Interviewer: A phenylalanine on one of the target's strands meets several residues of our starting nanobody. The target comes from a Bacilli oligo-1,6-glucosidase.

Its sequence: MPTDQNQVNVEKELASGKIFDYYQKLIKLRKNEKLISDGHIKMFLKDHPQVFAYERFLDNSDKKVLVFTNFYGKECQAKLPKEYVNKNYQVLISNYEHNSNQFKQEIILKPYEVLAVVI

The starting nanobody: QVQLQESGGGLVQAGGSLRLSCAASGSTFGIVQSGWYRQAPGKEREFVAAISIDDTKKYADSVKGRFTISRDNAKNTVYLQMNSLKPEDTAVYYCAVGQPTYYLRPYWGQGTQVTVSS

The two are predicted to dock like this:
């Protein structure tokens, strides 16, 4: 059975009272609120057919947020800019589970994946 | 929170045109990307077009050259101009926006029906 299983699982988790996990993610977003709301934006992967990706940063901070969005209902691969390869990251938000905390040369984004991280 | 209202759908003959609108209200600051998707009965939802804050645009191959995505930041509205419509463009069209605070559950509008008759 194609495609809707991940959406169904997310909705079931929300319906079953996993609201605490949602609030914990909102708290992480709040801790990074200035960077997320006020930071400069630099788009990358502009030539990729399926993905928007951007970096948010502030002039006087080494902290950055990266956001990846796969607009397609199919998995895709994207080659990362060299500056991000091997960087450690903390997941802020994703609609999928992530078990890794370090970028490799390529990133794989699942169907409709949204991934926001701090580096 | 953001609220999305899609409009502009309807019935049109093949070869005709429609302009869809997606008006965003509420907490619209920080919208970096917006997109249009469509779903025909019995088919999977598919990507149509997307636009980023720096005006980078992406289109599905099936609509390139016929559809144009644009936005009006003063109105917080994203548009999809659909020209040279074909019966296979018949679907419910959905708008979606991306903000960091809303990524846990993508915000979709209710959709607007587009029906292209032969």
């Amino acid at each position: 059975m194609p495609t809707d299983q991940n959406q169904v699982n997310v909705e079931k988790e929300l319906a079953s009272g996993k609201i605490f996990d949602y609030y914990q993610k909102l708290i992480k977003l709040r801790k990074n609120e200035k960077l997320i709301s006020d930071g400069h934006i630099k788009m990358f992967l502009k030539d990729h057919p399926q993905v928007f990706a951007y970096e948010r940063f502030l002039d006087n901070s080494d902290k950055k947020v990266l956001v990846f969005t796969n607009f397609y209902g199919k998995e895709c691969q994207a080659k990362l800019p060299k500056e991000y390869v091997n960087k450690n990251y903390q997941v802020l938000i994703s609609n999928y589970e992530h078990n890794s905390n370090q970028f490799k040369q390529e990133i794989i984004l699942k169907p409709y994946e949204v991934l926001a991280v701090v580096i | 929170q953001v609220q999305l209202q899609e409009s502009g759908g309807g019935l049109v003959q093949a070869g005709g045109s429609l302009r869809l609108s997606c008006a965003a209200s509420g907490s619209t600051f920080g919208i970096v990307q917006s997109g249009w998707y469509r779903q025909a009965p019995g088919k999977e939802r598919e990507f149509v077009a997307a636009i980023s804050i720096d005006d980078t645009k992406k289109y599905a191959d099936s609509v390139k050259g016929r559809f144009t995505i644009s936005r009006d930041n003063a109105k917080n509205t994203v548009y999809l101009q659909m020209n040279s419509l074909k019966p296979e463009d018949t679907a419910v069209y959905y708008c979606a926006v991306g903000q960091p605070t809303y990524y846990l559950r993508p915000y979709w509008g209710q959709g607007t029906q587009v029906t292209v008759s032969s």

How is each step judged?

Designer: Against the incumbent, the best design so far, which stays unless beaten. Every structure and outcome is computed, and nothing is measured. Numbering runs sequentially along each chain, without an antibody scheme.

Interviewer: In CDR3, Y103 touches target I93 and V114. Does Y103F weaken or strengthen binding?

Designer: Neither; predicted binding is steady. Phenylalanine keeps both contacts and adds target V67 and A116, so the hydroxyl seems dispensable.

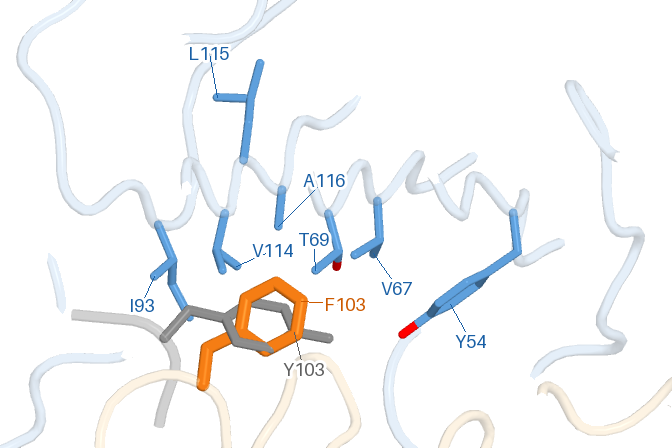
Y103F, old side chain gray and new orange, with target V67, I93, V114 and A116 in blue. In every panel, a dashed line is a polar contact in that particular model; a bond that most other predictions lack is treated as absent in the text.

Interviewer: In CDR2, K58 lies against that target phenylalanine, F52, and hydrogen-bonds to the target backbone at K46 and H48. What would you expect from K58R?

Designer: Expect much weaker binding. No reliable pose emerges; arginine's broader tip may not fit those backbone groups.

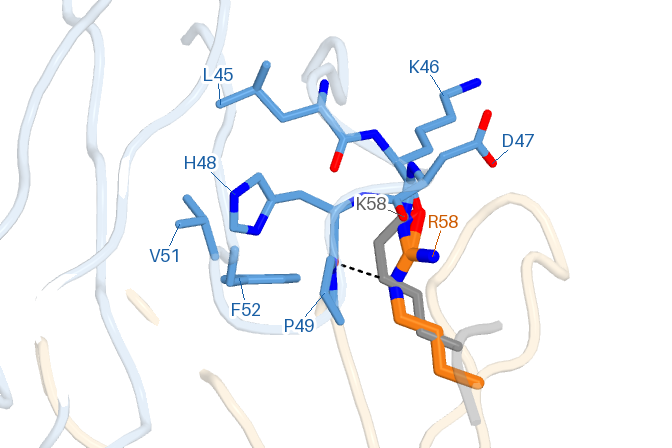
K58R with target K46, H48 and F52.

Interviewer: A50 contacts target F52 and F71, I51 grazes F52, and T101 grazes target L26 and L29. How do A50E, I51S and T101S together alter recognition?

Designer: Predicted recognition worsens sharply, with no dependable pose. Burying glutamate against aromatic rings could be costly, but no substitution is isolated.

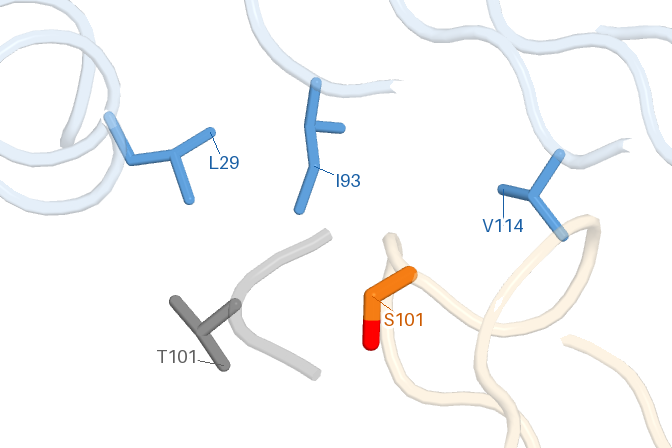
T101S, laid onto the earlier pose, with target L29, I93 and V114.

Interviewer: In CDR1, Q33 touches target F52 and hydrogen-bonds to target T69. Does Q33R lose or gain affinity?

Designer: It loses a great deal of predicted affinity and cannot be placed confidently. A long, charged side chain probably suits this largely nonpolar patch poorly.

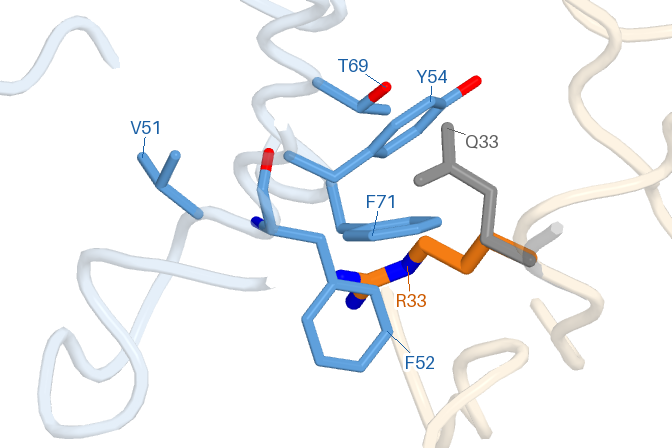
Q33R, laid onto the earlier pose, with target F52, T69 and F71.

Interviewer: In CDR3, G98 has no stable contact and P100 touches target I36. Is G98W with P100L predicted to bind better?

Designer: Yes, and it becomes the incumbent. The pose shifts: W98 meets target T69, F71, Y112 and V114, L100 meets target V67, and binder D54 loses its salt bridge to target K46. Added hydrophobic burial plausibly helps, though the credit belongs to the pair.

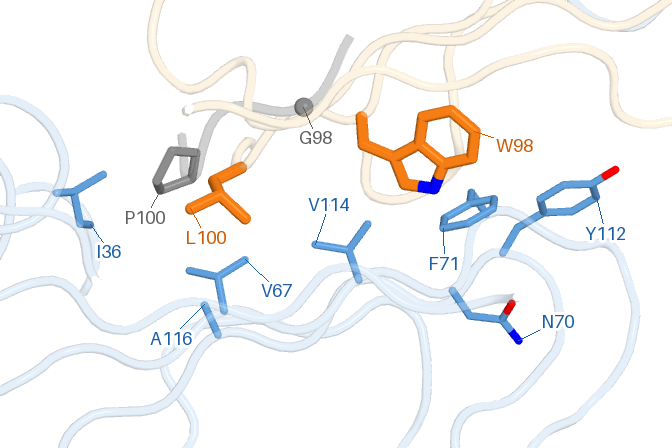
G98W and P100L with target I36, V67, F71, Y112 and V114.

Interviewer: P106 rests against target Y112. I need a binder at least as good as the incumbent. Does P106G clear that bar?

Designer: No, it is predicted to fall far short, with no trustworthy pose. Glycine removes the contacting ring and may loosen CDR3.

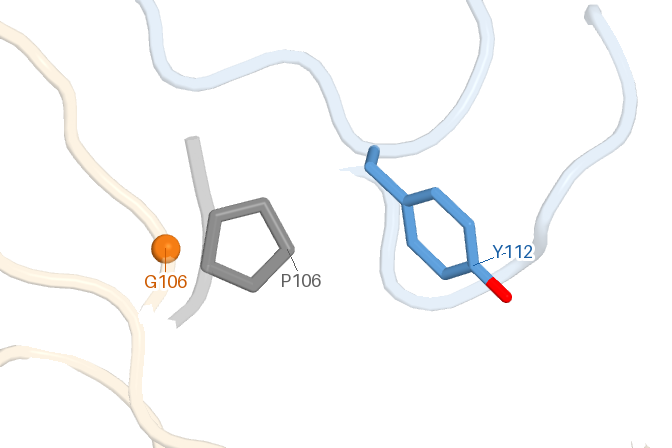
P106G, laid onto the earlier pose, with target Y112.

Interviewer: L100 touches target V67. Does reverting it, L100P, weaken or strengthen binding?

Designer: Neither in the model, so leucine stays. The pose shifts, proline regains target I36, and the salt bridge returns. This suggests W98 supplies most of the earlier gain.

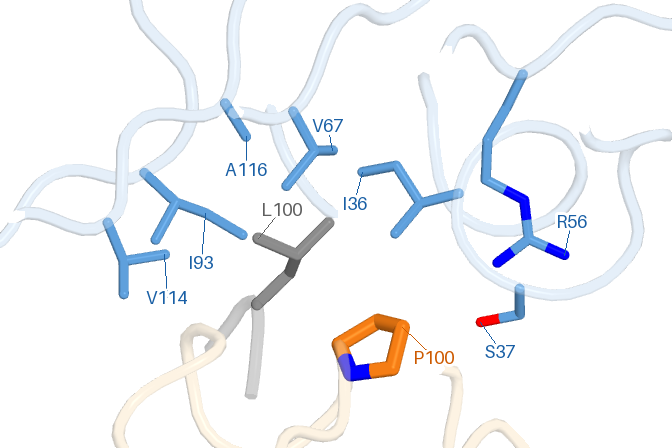
L100P with target I36 and V67.

Interviewer: I53 contacts target I41 and Y54. L104 contacts target I93 and S94, with a backbone hydrogen bond to N95. What would you expect from I53V plus L104I?

Designer: Expect weaker binding. In a shifted pose, V53 meets target M43 instead, while I104 keeps its neighbours but loses the hydrogen bond. Either change could be responsible.

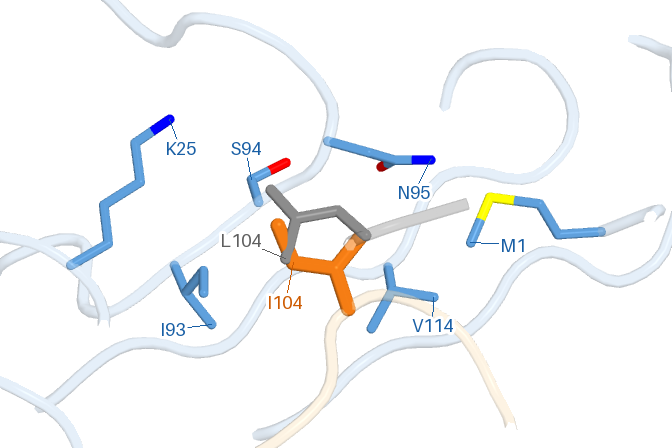
L104I with target I93, S94 and N95.

Interviewer: T56 touches target F52, Y103 now touches target V10, and Y107 brushes target N6. How do T56S, Y103D and Y107M alter recognition?

Designer: Predicted recognition improves, and all three carry forward. S56 only skims target M43 and F52, while D103 and M107 have no lasting contact. The contacts don't explain the gain.

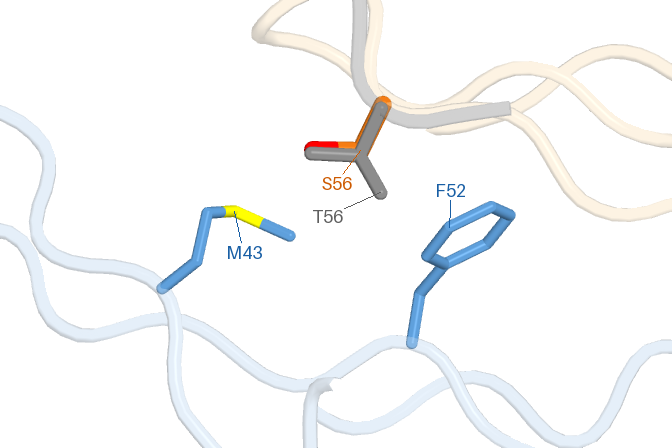
T56S with target M43 and F52.

Interviewer: D103 has no steady partner, then. Does D103P lose or gain affinity?

Designer: It gains predicted affinity and becomes the incumbent. P103 touches target V10, and binder Y102 picks up target I93. Proline may steady the loop, or removing the charge may help.

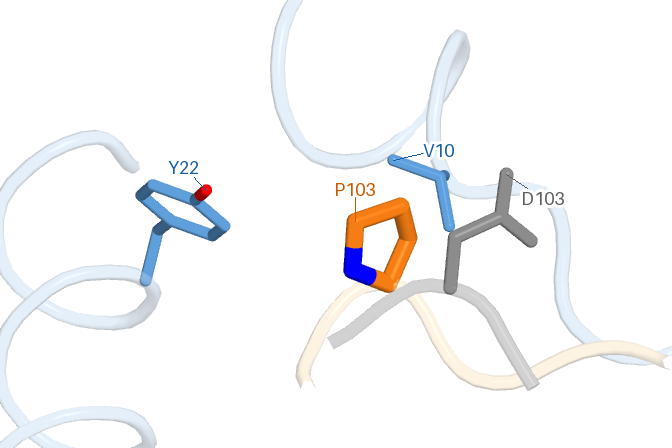
D103P with target V10 and Y22.

Interviewer: In CDR1, F29 lies against the target's helical E33 and S37. Is F29T predicted to bind better?

Designer: No, comparably, so F29 stays. Threonine loses those contacts while W98 regains target F71, possibly compensating.

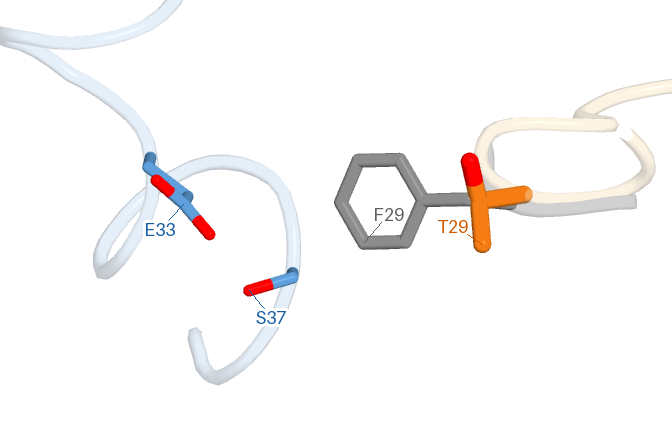
F29T with target E33 and S37.

Interviewer: Q33 now touches target F52, T69 and F71. Does Q33F at least match the incumbent?

Designer: Yes, it is predicted to surpass it, and takes over. F33 keeps those neighbours, and binder V32 gains target V67, T69 and V114. A ring probably suits the two target phenylalanines better than an amide or a charge.

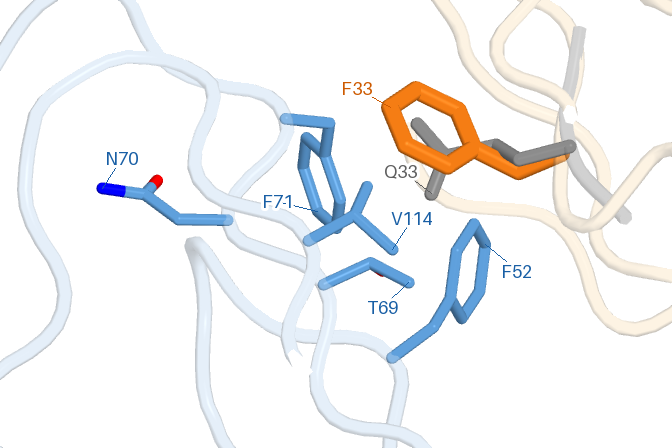
Q33F with target F52, T69 and F71.

Interviewer: The binder's S52 sits against the target's F52. Does S52Y weaken or strengthen binding?

Designer: It greatly weakens predicted binding. Tyrosine adds target M43, but binder V32, A50 and W108 lose target V114, F71 and Y112 respectively. Its bulk may prevent close seating elsewhere.

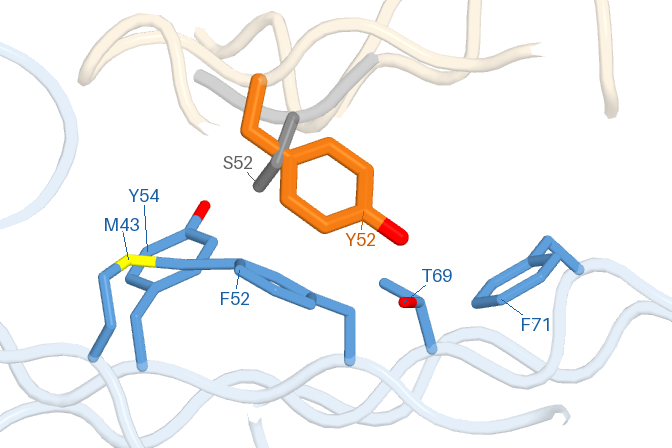
S52Y with target M43, F52 and F71.

Interviewer: T101 lightly brushes target L29 and I93. What would you expect from T101L?

Designer: Expect far weaker binding. Leucine reaches target L26, but the pose shifts, V32 loses target V67 and T69, and F29 loses target E33. Accommodating leucine seemingly displaces CDR1.

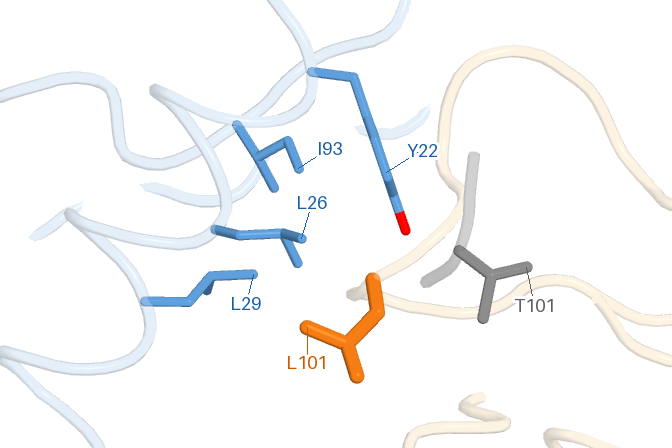
T101L with target L26, L29 and I93.

Interviewer: A50 touches target F52 and F71. W98 touches target Y112 and V114 and hydrogen-bonds to Y112's backbone. How do A50S and W98D alter recognition?

Designer: Modelled recognition worsens severely. The pose moves and neither new residue holds a contact. Both put polar groups where nonpolar packing was, so either may contribute.

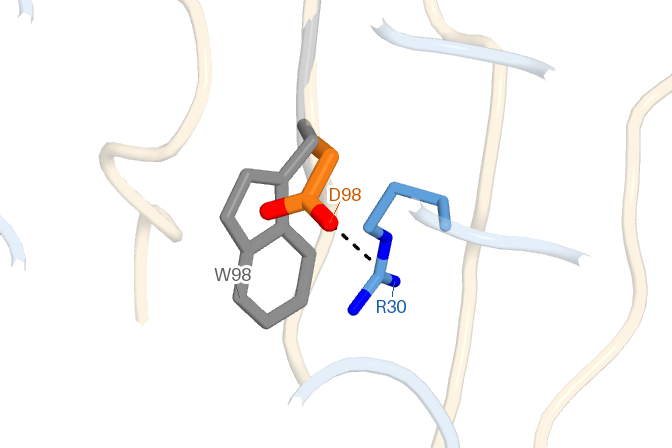
W98D, with the old binder laid onto the new pose, and target R30.

Interviewer: L100 now contacts target I36, I93 and A116. Does L100P lose or gain affinity in this background?

Designer: It loses heavily in predicted affinity. The pose shifts, proline only grazes target I36, Y54 and R56, and V32 loses target V67 and T69. Leucine, replaceable earlier, apparently matters once it nestles among those hydrophobic residues.

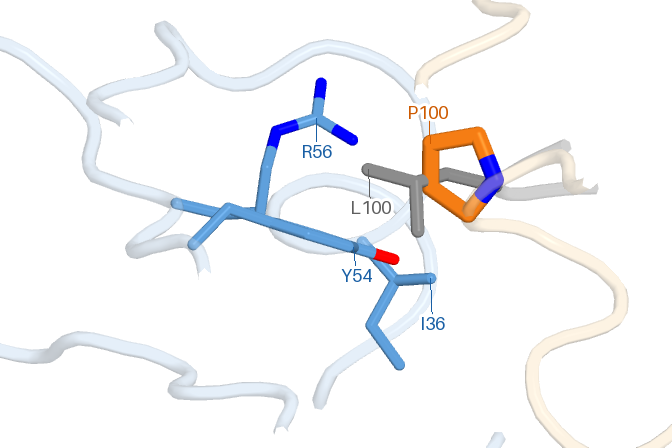
L100P, with the old binder laid onto the new pose, and target I36, Y54 and R56.

Interviewer: F29 now touches target E33, I36 and S37. Is F29T predicted to be the better binder here?

Designer: No, comparable again, so the incumbent stands. Threonine makes no stable contact, and L100 loses target I36 and I93. The contacts don't explain why that costs so little.

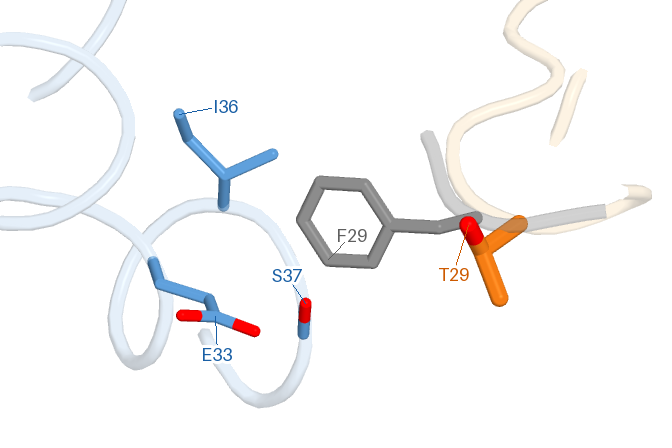
F29T with target E33, I36 and S37.

Interviewer: Which design is best overall?

Designer: The one carrying Q33F, T56S, G98W, P100L, Y103P and Y107M. It is predicted to bind far better than the start, with a confidently modelled interface.

Its sequence: QVQLQESGGGLVQAGGSLRLSCAASGSTFGIVFSGWYRQAPGKEREFVAAISIDDSKKYADSVKGRFTISRDNAKNTVYLQMNSLKPEDTAVYYCAVWQLTYPLRPMWGQGTQVTVSS

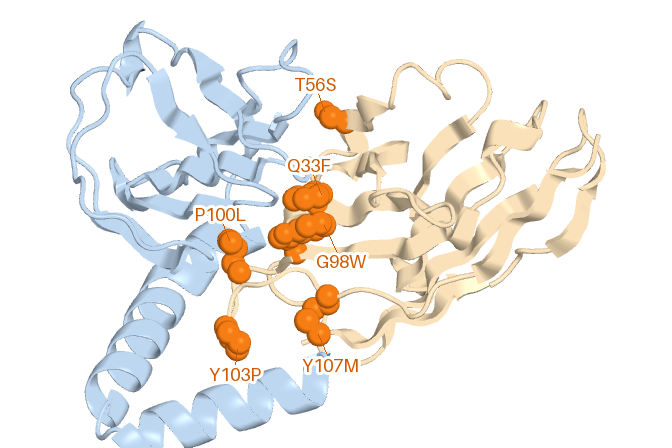
The final complex, target pale blue and binder pale orange, with side chains that differ from the start as orange spheres.

Interviewer: What does this target want from a binder?

Designer: The predictions favor hydrophobic cover over its strands and adjoining loops: an aromatic ring at binder position 33 against target F52 and F71, tryptophan at 98 against target Y112 and V114, and, in the final setting, leucine at 100. They favor lysine at 58 for backbone hydrogen bonds, and proline at 103 and 106. Keeping A50, I53 and L104 looks prudent, though that evidence comes from combined substitutions. Position 29 tolerates losing its ring.

They disfavor arginine at 33 or 58, glycine at 106, and extra bulk at 52 or 101, where a new local contact comes with losses elsewhere.